# Reshaping a nanobody's interface with PTPN20

The target was human tyrosine-protein phosphatase non-receptor type 20 (PTPN20). Its binding site combined a strand and adjoining loop with a neighbouring helical surface of charged and hydrophobic side chains.

Target sequence: IMQEFMALELKNLPGEFNSGNQPSNREKNRYRDILPYDSTRVPLGKSKDYINASYIRIVNCGEEYFYIATQGPLLSTIDDFWQMVLENNSNVIAMITREIEGGIIKCYHYWPISLKKPLELKHFRVFLENYQILQYFIIRMFQVVEKSTGTSHSVKQLQFTKWPDHGTPASADSFIKYIRYARKSHLTGPMVVHCSAGIGRTGVFLCVDVVFCAIVKNCSFNIMDIVAQMREQRSGMVQTKEQYHFCYDIVLEV

Starting nanobody (VHH) sequence: QVQLQESGGGLVQPGGSLRLSCAASGFTFSSYRMSWVRQAPGEGREWVSSISSSGGSTDYADSVKGRFTIARDNVKNTLYLLMDSLKSDDTAVYYCAKEGSSTSDSSPDSFDSWGQGTQVTVSS

The two are predicted to dock like this:
Amino acid sequence: IMQEFMALELKNLPGEFNSGNQPSNREKNRYRDILPYDSTRVPLGKSKDYINASYIRIVNCGEEYFYIATQGPLLSTIDDFWQMVLENNSNVIAMITREIEGGIIKCYHYWPISLKKPLELKHFRVFLENYQILQYFIIRMFQVVEKSTGTSHSVKQLQFTKWPDHGTPASADSFIKYIRYARKSHLTGPMVVHCSAGIGRTGVFLCVDVVFCAIVKNCSFNIMDIVAQMREQRSGMVQTKEQYHFCYDIVLEV
Amino acid sequence: QVQLQESGGGLVQPGGSLRLSCAASGFTFSSYRMSWVRQAPGEGREWVSSISSSGGSTDYADSVKGRFTIARDNVKNTLYLLMDSLKSDDTAVYYCAKEGSSTSDSSPDSFDSWGQGTQVTVSS
Repeated sequence: IMQEFMALELKNLPGEFNSGNQPSNREKNRYRDILPYDSTRVPLGKSKDYINASYIRIVNCGEEYFYIATQGPLLSTIDDFWQMVLENNSNVIAMITREIEGGIIKCYHYWPISLKKPLELKHFRVFLENYQILQYFIIRMFQVVEKSTGTSHSVKQLQFTKWPDHGTPASADSFIKYIRYARKSHLTGPMVVHCSAGIGRTGVFLCVDVVFCAIVKNCSFNIMDIVAQMREQRSGMVQTKEQYHFCYDIVLEV
Repeated sequence: QVQLQESGGGLVQPGGSLRLSCAASGFTFSSYRMSWVRQAPGEGREWVSSISSSGGSTDYADSVKGRFTIARDNVKNTLYLLMDSLKSDDTAVYYCAKEGSSTSDSSPDSFDSWGQGTQVTVSS
């Protein structure tokens, strides 16, 4: 396990970060050194505007699993985030962070605060239709109304709340239930998955989701190969050796 | 037949205390993780607290941590919630819930049985 992670760390990957490094886009990045590759970044609208987000396609046993890995939205990028979700027809957002952890802001509160007041965006209005606060995650049902047409789009957000401030969860059980529910909730478009930076906990989520799908189909899988595929499409996916080891720990629990 | 009956709710002033009970029958109480869940009118459901089958492990929602205490008596087949320093935000119907073995699309948690609830009202 450790030797696999070290091999992944040493691998040279070709790719450029020109769009994320532009001075005009610097304020759109939560972390200056965590950027999407130019070739796999998610474009916004016809102008292909910038958001810190990457398309991720993982192939295992002839099946393709499609995700958007992204940072936790900033106050200045909330409109862009919802535009990305809707332009890609995504119905699931997996948020693997609390807004504040250890006194540090990890992700801005980018959704309507209450059932009573919608979030007003430039082209959309986002309503919180319902929510449930579970032991290990929060389910939020949103209706997004396009102002120009009056059409509605349903989005389910699943916020995992049990990731410790440091390290990885001591028990995999809560995270397993979270991932399985997210997969069952998926209907359209890529799953949008984020934590704070969109590479660490997000990488663990993607890896384990692919493995669970493989197990259901009685198909082989290779965690090192899955992580290698992710890293080709967004730099540094599965950020630490502890997170890499946790992917294996989760599989053993299943 | 699983039966869960909550009691001990009522009207209380802010800063006050209440003790909720849940009498369990129809299953081997000591074999199951148990929880409290609440729901205020016009709001979503909120998990409050859980306790392991033995009582050795407890967990609390951040909204109640330090103010509420979950306990169980496996001899009397009773689950408890001790609520201190009550706030208006604690006003809700409180439900006792039994953990099952599976999660379904209609129930994204692991609970398979619920009580009818007891009303807690905190008003100034």

Residues are numbered sequentially along each chain, not by an antibody scheme. All structures and binding effects were computed rather than measured.

Initially, the binder's framework residues 43 to 47 lay along target Tyr131 to Gln135, with backbone hydrogen bonds to Ile133. Binder Arg33 in CDR1 and Asp59 in CDR2 hydrogen-bonded to target Gln135, while Pro108 in CDR3 rested against target Leu134, Ile139 and Tyr181. Each step was made from, and compared with, the parent sequence, meaning the best design so far.

## Step 1: Positions 50, 59, 108 and 109

The predicted effect of swapping Ser50 to Glu, Asp59 to Thr, Pro108 to Val and Asp109 to Trp was strongly negative. No reliable pose emerged, so the new contacts could not be interpreted. Removing Asp59's hydrogen bond to target Gln135 may have contributed, but no swap was isolated. The starting design was kept.

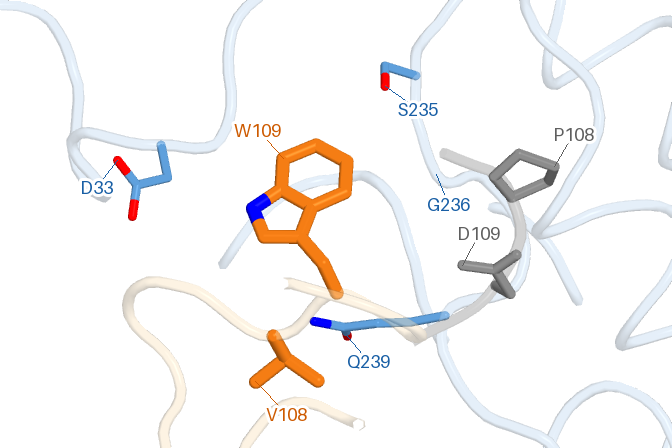
Pro108 to Val and Asp109 to Trp, with the old binder overlaid on the new pose, old side chains gray, new ones orange, and target Asp33, Ser235, Gly236 and Gln239 blue. The close-ups each come from a single predicted structure, whose polar contacts are dashed; the text goes by what most predictions agree on, which may be fewer bonds.

## Step 2: Positions 33, 99, 105, 108 and 109

There was reason to expect that Arg33 to Thr, Glu99 to Tyr, Asp105 to Glu, Pro108 to Glu and Asp109 to Met together made binding far weaker. The nanobody adopted a different pose, with Thr33, Tyr99 and Met109 meeting target residues between Ile100 and Ile105. Losing Arg33's bond to target Gln135 and Pro108's hydrophobic contacts may have undermined the original arrangement. All five swaps were dropped.

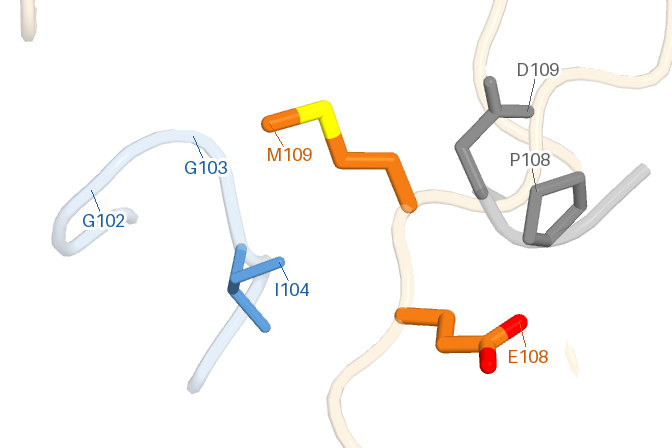
Pro108 to Glu and Asp109 to Met near target Gly102, Gly103 and Ile104, with the old binder overlaid on the new pose.

## Step 3: Positions 50, 102, 104, 107 and 110

The variant combining Ser50 to Gly, Ser102 to Trp, Ser104 to Leu, Ser107 to Tyr and Ser110 to Tyr was predicted to be affinity-enhancing. It became the parent sequence.

The four CDR3 serines had made little or no contact. In a shifted pose, Trp102 lay against target Lys177, Tyr107 against target Arg180 and Lys184, and Tyr110 against target Leu134 and Phe137. Leu104 nestled among target Arg180, Phe212, Ile215 and Val254, its backbone hydrogen-bonding to that arginine. Gly50 made no lasting contact. Elsewhere, Asp105 reached target Val216, and Pro108 left target Ile139 and Tyr181.

The larger side chains probably buried hydrophobic surface, including the long carbon stems of lysine and arginine, although no single swap could be credited.

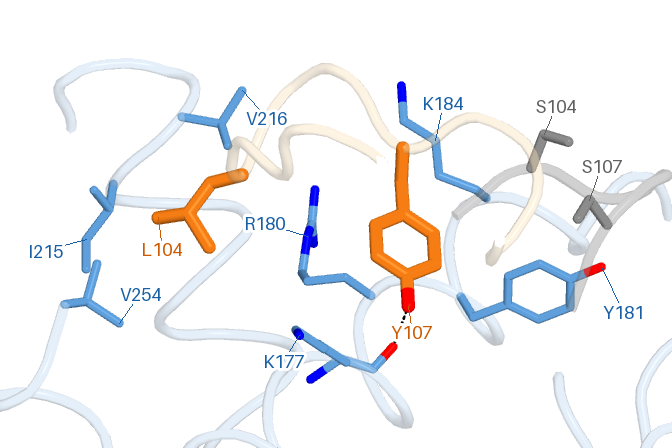
Ser104 to Leu and Ser107 to Tyr near target Arg180, Lys184, Ile215 and Val254, with the old binder overlaid on the new pose.

## Step 4: Position 107

For Tyr107 to Leu, predicted binding was about unchanged relative to the parent sequence. Leucine preserved the contacts with target Arg180 and Lys184, adding Tyr181 and a backbone hydrogen bond to Lys184. An aromatic ring therefore seemed unnecessary here, but the extra contacts brought no clear gain, and tyrosine stayed.

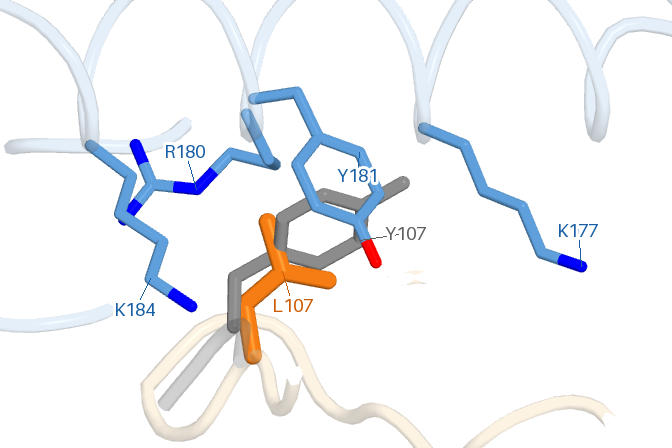
Tyr107 to Leu beside target Lys177, Arg180, Tyr181 and Lys184.

## Step 5: Position 105

The computed effect of Asp105 to Trp on binding was roughly neutral. Aspartate had touched target Val216; tryptophan covered both Ile215 and Val216 and hydrogen-bonded to the latter's backbone. However, binder Glu99 lost its salt bridge to target Lys177, and Tyr107 lost contact with target Lys184. Gains and losses may have cancelled, and the swap was not kept.

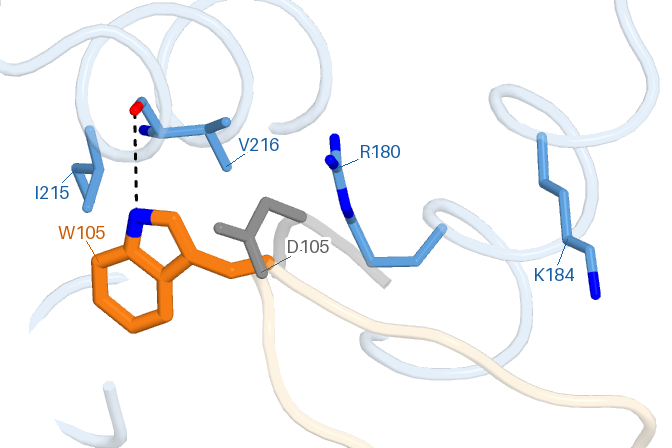
Asp105 to Trp beside target Arg180, Lys184, Ile215 and Val216.

## Step 6: Positions 102 and 107

Together, Trp102 to His and Tyr107 to Trp were expected to make binding weaker. The smaller, more polar histidine only grazed target Lys177, while Trp107 lay on target Lys177 and Arg180 instead of Arg180 and Lys184. Either less burial at 102 or excess bulk at 107 could have been responsible. Neither swap was retained.

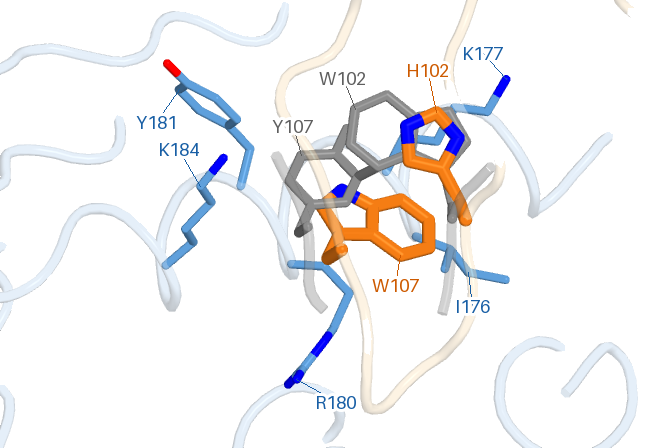
Trp102 to His and Tyr107 to Trp beside target Ile176, Lys177, Arg180 and Lys184.

## Step 7: Positions 105 and 107

The variant with Asp105 to Tyr and Tyr107 to Phe was modelled as slightly affinity-enhancing, and became the parent sequence. Tyr105 kept the contact with target Val216, plausibly suiting that hydrophobic neighbour better than a carboxylate. Phe107 added contact with target Tyr181 and a backbone hydrogen bond to Lys184. Similar changes had been neutral in steps 4 and 5, so the contacts did not fully explain this small gain.

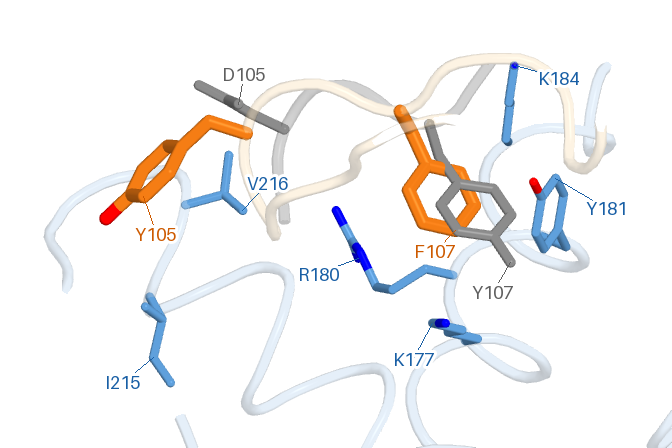
Asp105 to Tyr and Tyr107 to Phe beside target Arg180, Tyr181, Lys184 and Val216.

## Step 8: Positions 101, 106 and 107

For Ser101 to Arg, Ser106 to Asp and Phe107 to Leu, the binding prediction was essentially unchanged. CDR3 positions 101 and 106 had no stable target contact before or after, perhaps explaining why they tolerated charges. Leucine reproduced phenylalanine's contacts with target Arg180, Tyr181 and Lys184. The parent sequence stood.

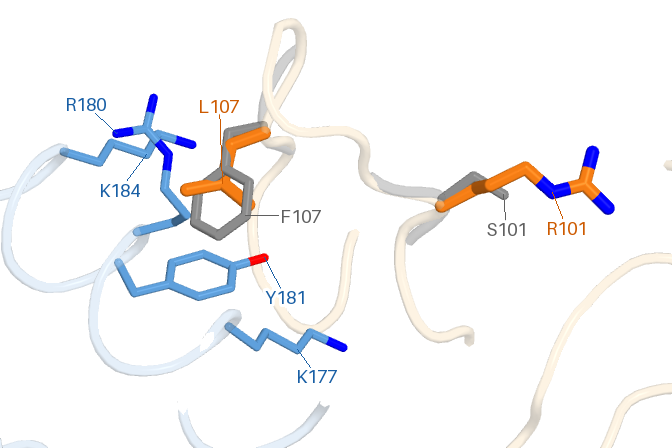
Phe107 to Leu and Ser101 to Arg, shown with target Lys177, Arg180, Tyr181 and Lys184.

## Step 9: Positions 102 and 104

The predicted effect of Trp102 to Ile and Leu104 to Glu on binding was strongly negative. Glu104 kept the backbone bond to target Arg180 but lost all of leucine's packing, probably because a carboxylate suited the target's Phe212, Ile215 and Val254 poorly. Ile102 traded target Ile176 for Asp173, still touching Lys177 and adding a backbone bond to Arg180.

Binder Arg33 also lost its bond to target Gln135 and approached the like-charged Lys177, while Phe107 lost its bond to target Lys184. Blame could not be assigned to one swap, and both were discarded.

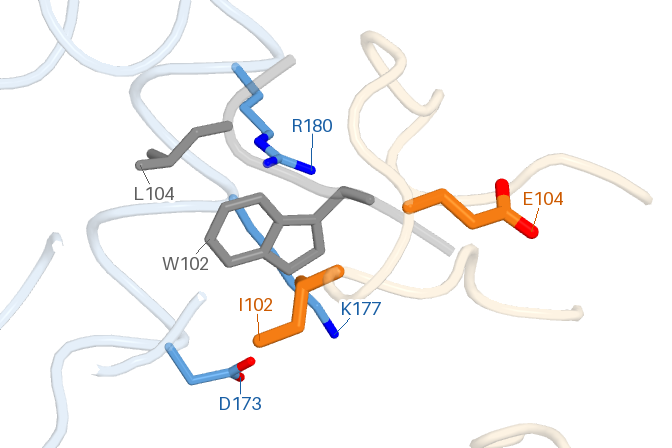
Trp102 to Ile and Leu104 to Glu near target Asp173, Lys177 and Arg180, with the old binder overlaid on the new pose.

## Step 10: Position 102

There was reason to expect that Trp102 to Tyr made binding neither stronger nor weaker. Tryptophan had covered target Ile176 and Lys177, whereas tyrosine merely brushed Tyr181. Binder Glu99 lost its salt bridge, and Leu104 gained contact with target Val216. The contacts did not readily explain this tolerance. Tryptophan remained.

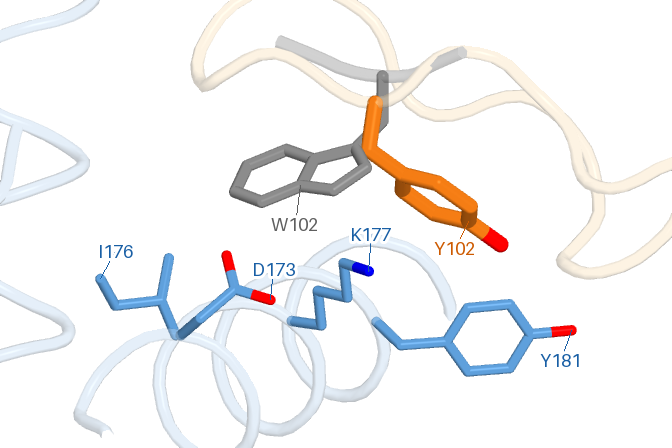
Trp102 to Tyr beside target Asp173, Ile176, Lys177 and Tyr181.

## Step 11: Positions 101, 107 and 110

The variant carrying Ser101 to Arg, Phe107 to Leu and Tyr110 to Trp was predicted to be slightly affinity-lowering. Arg101 and Leu107 behaved as in step 8, casting suspicion on position 110. Its larger ring kept target Leu134 and Phe137 and reached Tyr136 and Lys177, but lost both packing and a backbone hydrogen bond with Tyr181. Binder Arg33's hydrogen bond and Glu99's salt bridge also disappeared. The variant was set aside.

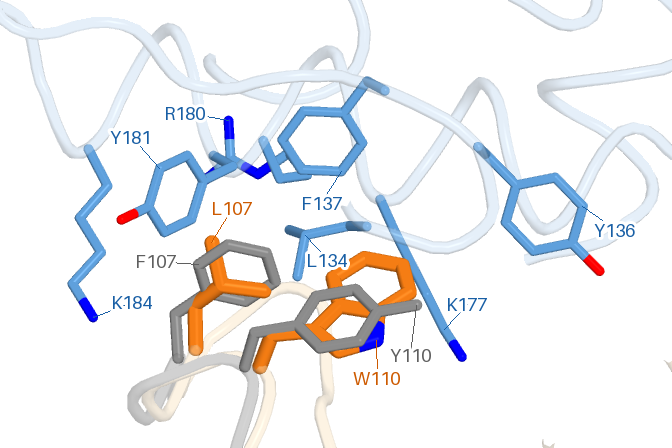
Tyr110 to Trp and Phe107 to Leu beside target Leu134, Tyr136, Phe137, Lys177 and Tyr181.

## Step 12: Positions 100, 106 and 107

For Gly100 to Ala, Ser106 to Asp and Phe107 to Leu, computed binding improved slightly, and all three entered the parent sequence. Positions 100 and 106 still made no persistent target contact, and Leu107 matched phenylalanine's interactions, so their contacts offered no explanation. Since Asp106 and Leu107 had appeared in the neutral step 8, alanine may have helped by restricting CDR3 flexibility, but it was never tested alone.

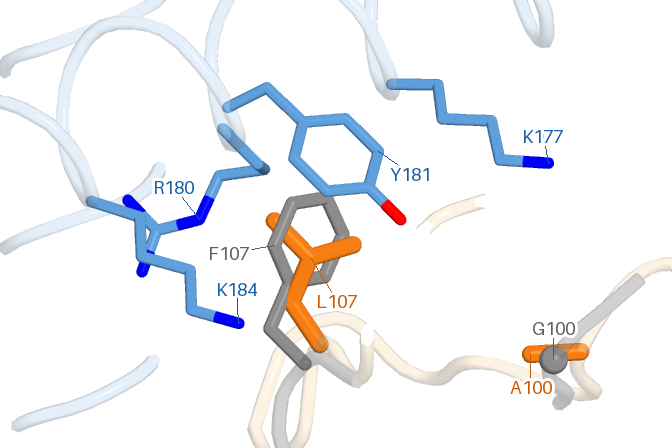
Phe107 to Leu and Gly100 to Ala, shown with target Lys177, Arg180, Tyr181 and Lys184.

## Step 13: Positions 101 and 109

The modelled effect of Ser101 to Arg and Asp109 to Glu on binding was about neutral. Arginine again found no steady partner, and glutamate, like aspartate, only skimmed target Tyr181 and Lys184. Lengthening this peripheral acid apparently offered little, and neither swap was adopted.

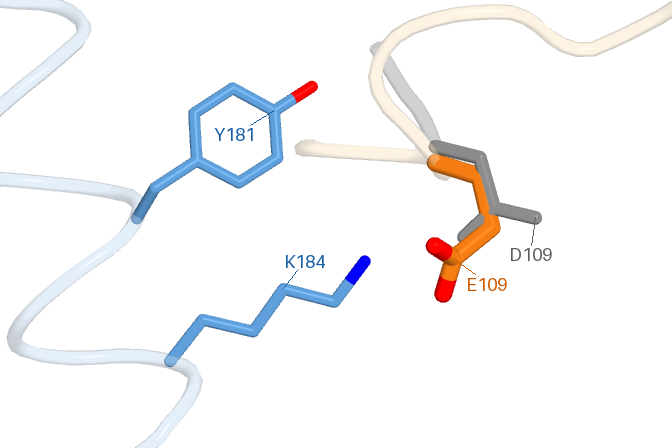
Asp109 to Glu beside target Tyr181 and Lys184.

## Step 14: Position 102

Trp102 to Ile was expected to make binding slightly weaker. Isoleucine kept target Lys177 and exchanged Ile176 for Tyr181. Binder Pro108 and Asp109 gained backbone hydrogen bonds, but Leu107 lost contact with target Tyr181, and Tyr110 with target Lys177. As in step 9, Arg33 approached that lysine, suggesting repulsion. Given tyrosine's neutral result, a large aromatic ring at 102 may have helped organize the loop. Tryptophan was kept.

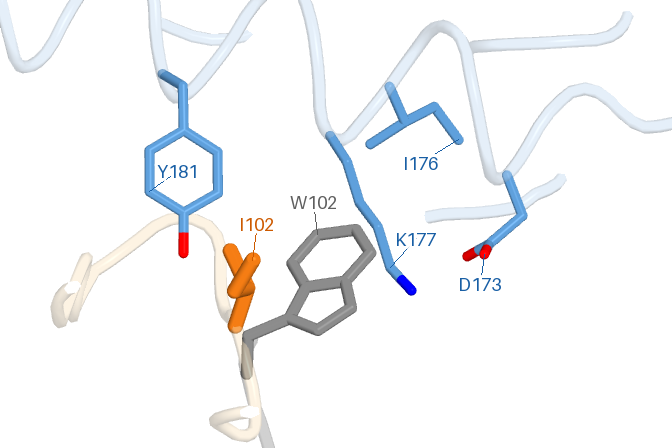
Trp102 to Ile beside target Asp173, Ile176, Lys177 and Tyr181.

## The resulting design

The best design came from step 12 and was predicted to bind far better than the start, with a confidently modelled interface. It carried Gly50, Ala100, Trp102, Leu104, Tyr105, Asp106, Leu107 and Tyr110.

Final sequence: QVQLQESGGGLVQPGGSLRLSCAASGFTFSSYRMSWVRQAPGEGREWVSGISSSGGSTDYADSVKGRFTIARDNVKNTLYLLMDSLKSDDTAVYYCAKEASWTLYDLPDYFDSWGQGTQVTVSS

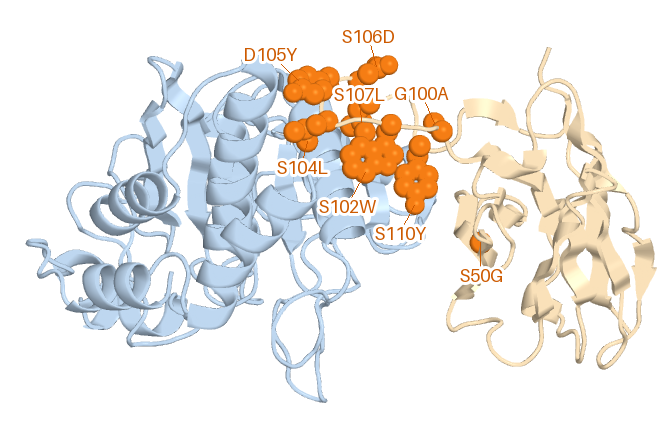
The final complex, with the target pale blue, the binder pale orange and side chains differing from the start as orange spheres.

## What PTPN20 wanted from a binder

The predictions favored keeping the original anchor: binder residues 43 to 47 along the target strand, with Arg33 and Asp59 hydrogen-bonding to target Gln135. In the best design, acidic Glu99 also paired with target Lys177.

Across the helical surface, they favored a hydrophobic CDR3. That meant tryptophan or tyrosine at 102, leucine at 104 against target Phe212, Ile215 and Val254, and tyrosine at 110 spanning target Leu134, Phe137 and Tyr181. Leucine, phenylalanine or tyrosine suited 107, beside target Arg180 and Lys184. Position 105 was permissive, and 101 and 106 tolerated charge.

They mildly disfavored isoleucine at 102. On evidence from combined swaps only, they also argued against glutamate at 104, histidine at 102, tryptophan at 107 or 110, and replacing Pro108 and Asp109 together with either Arg33 or Asp59.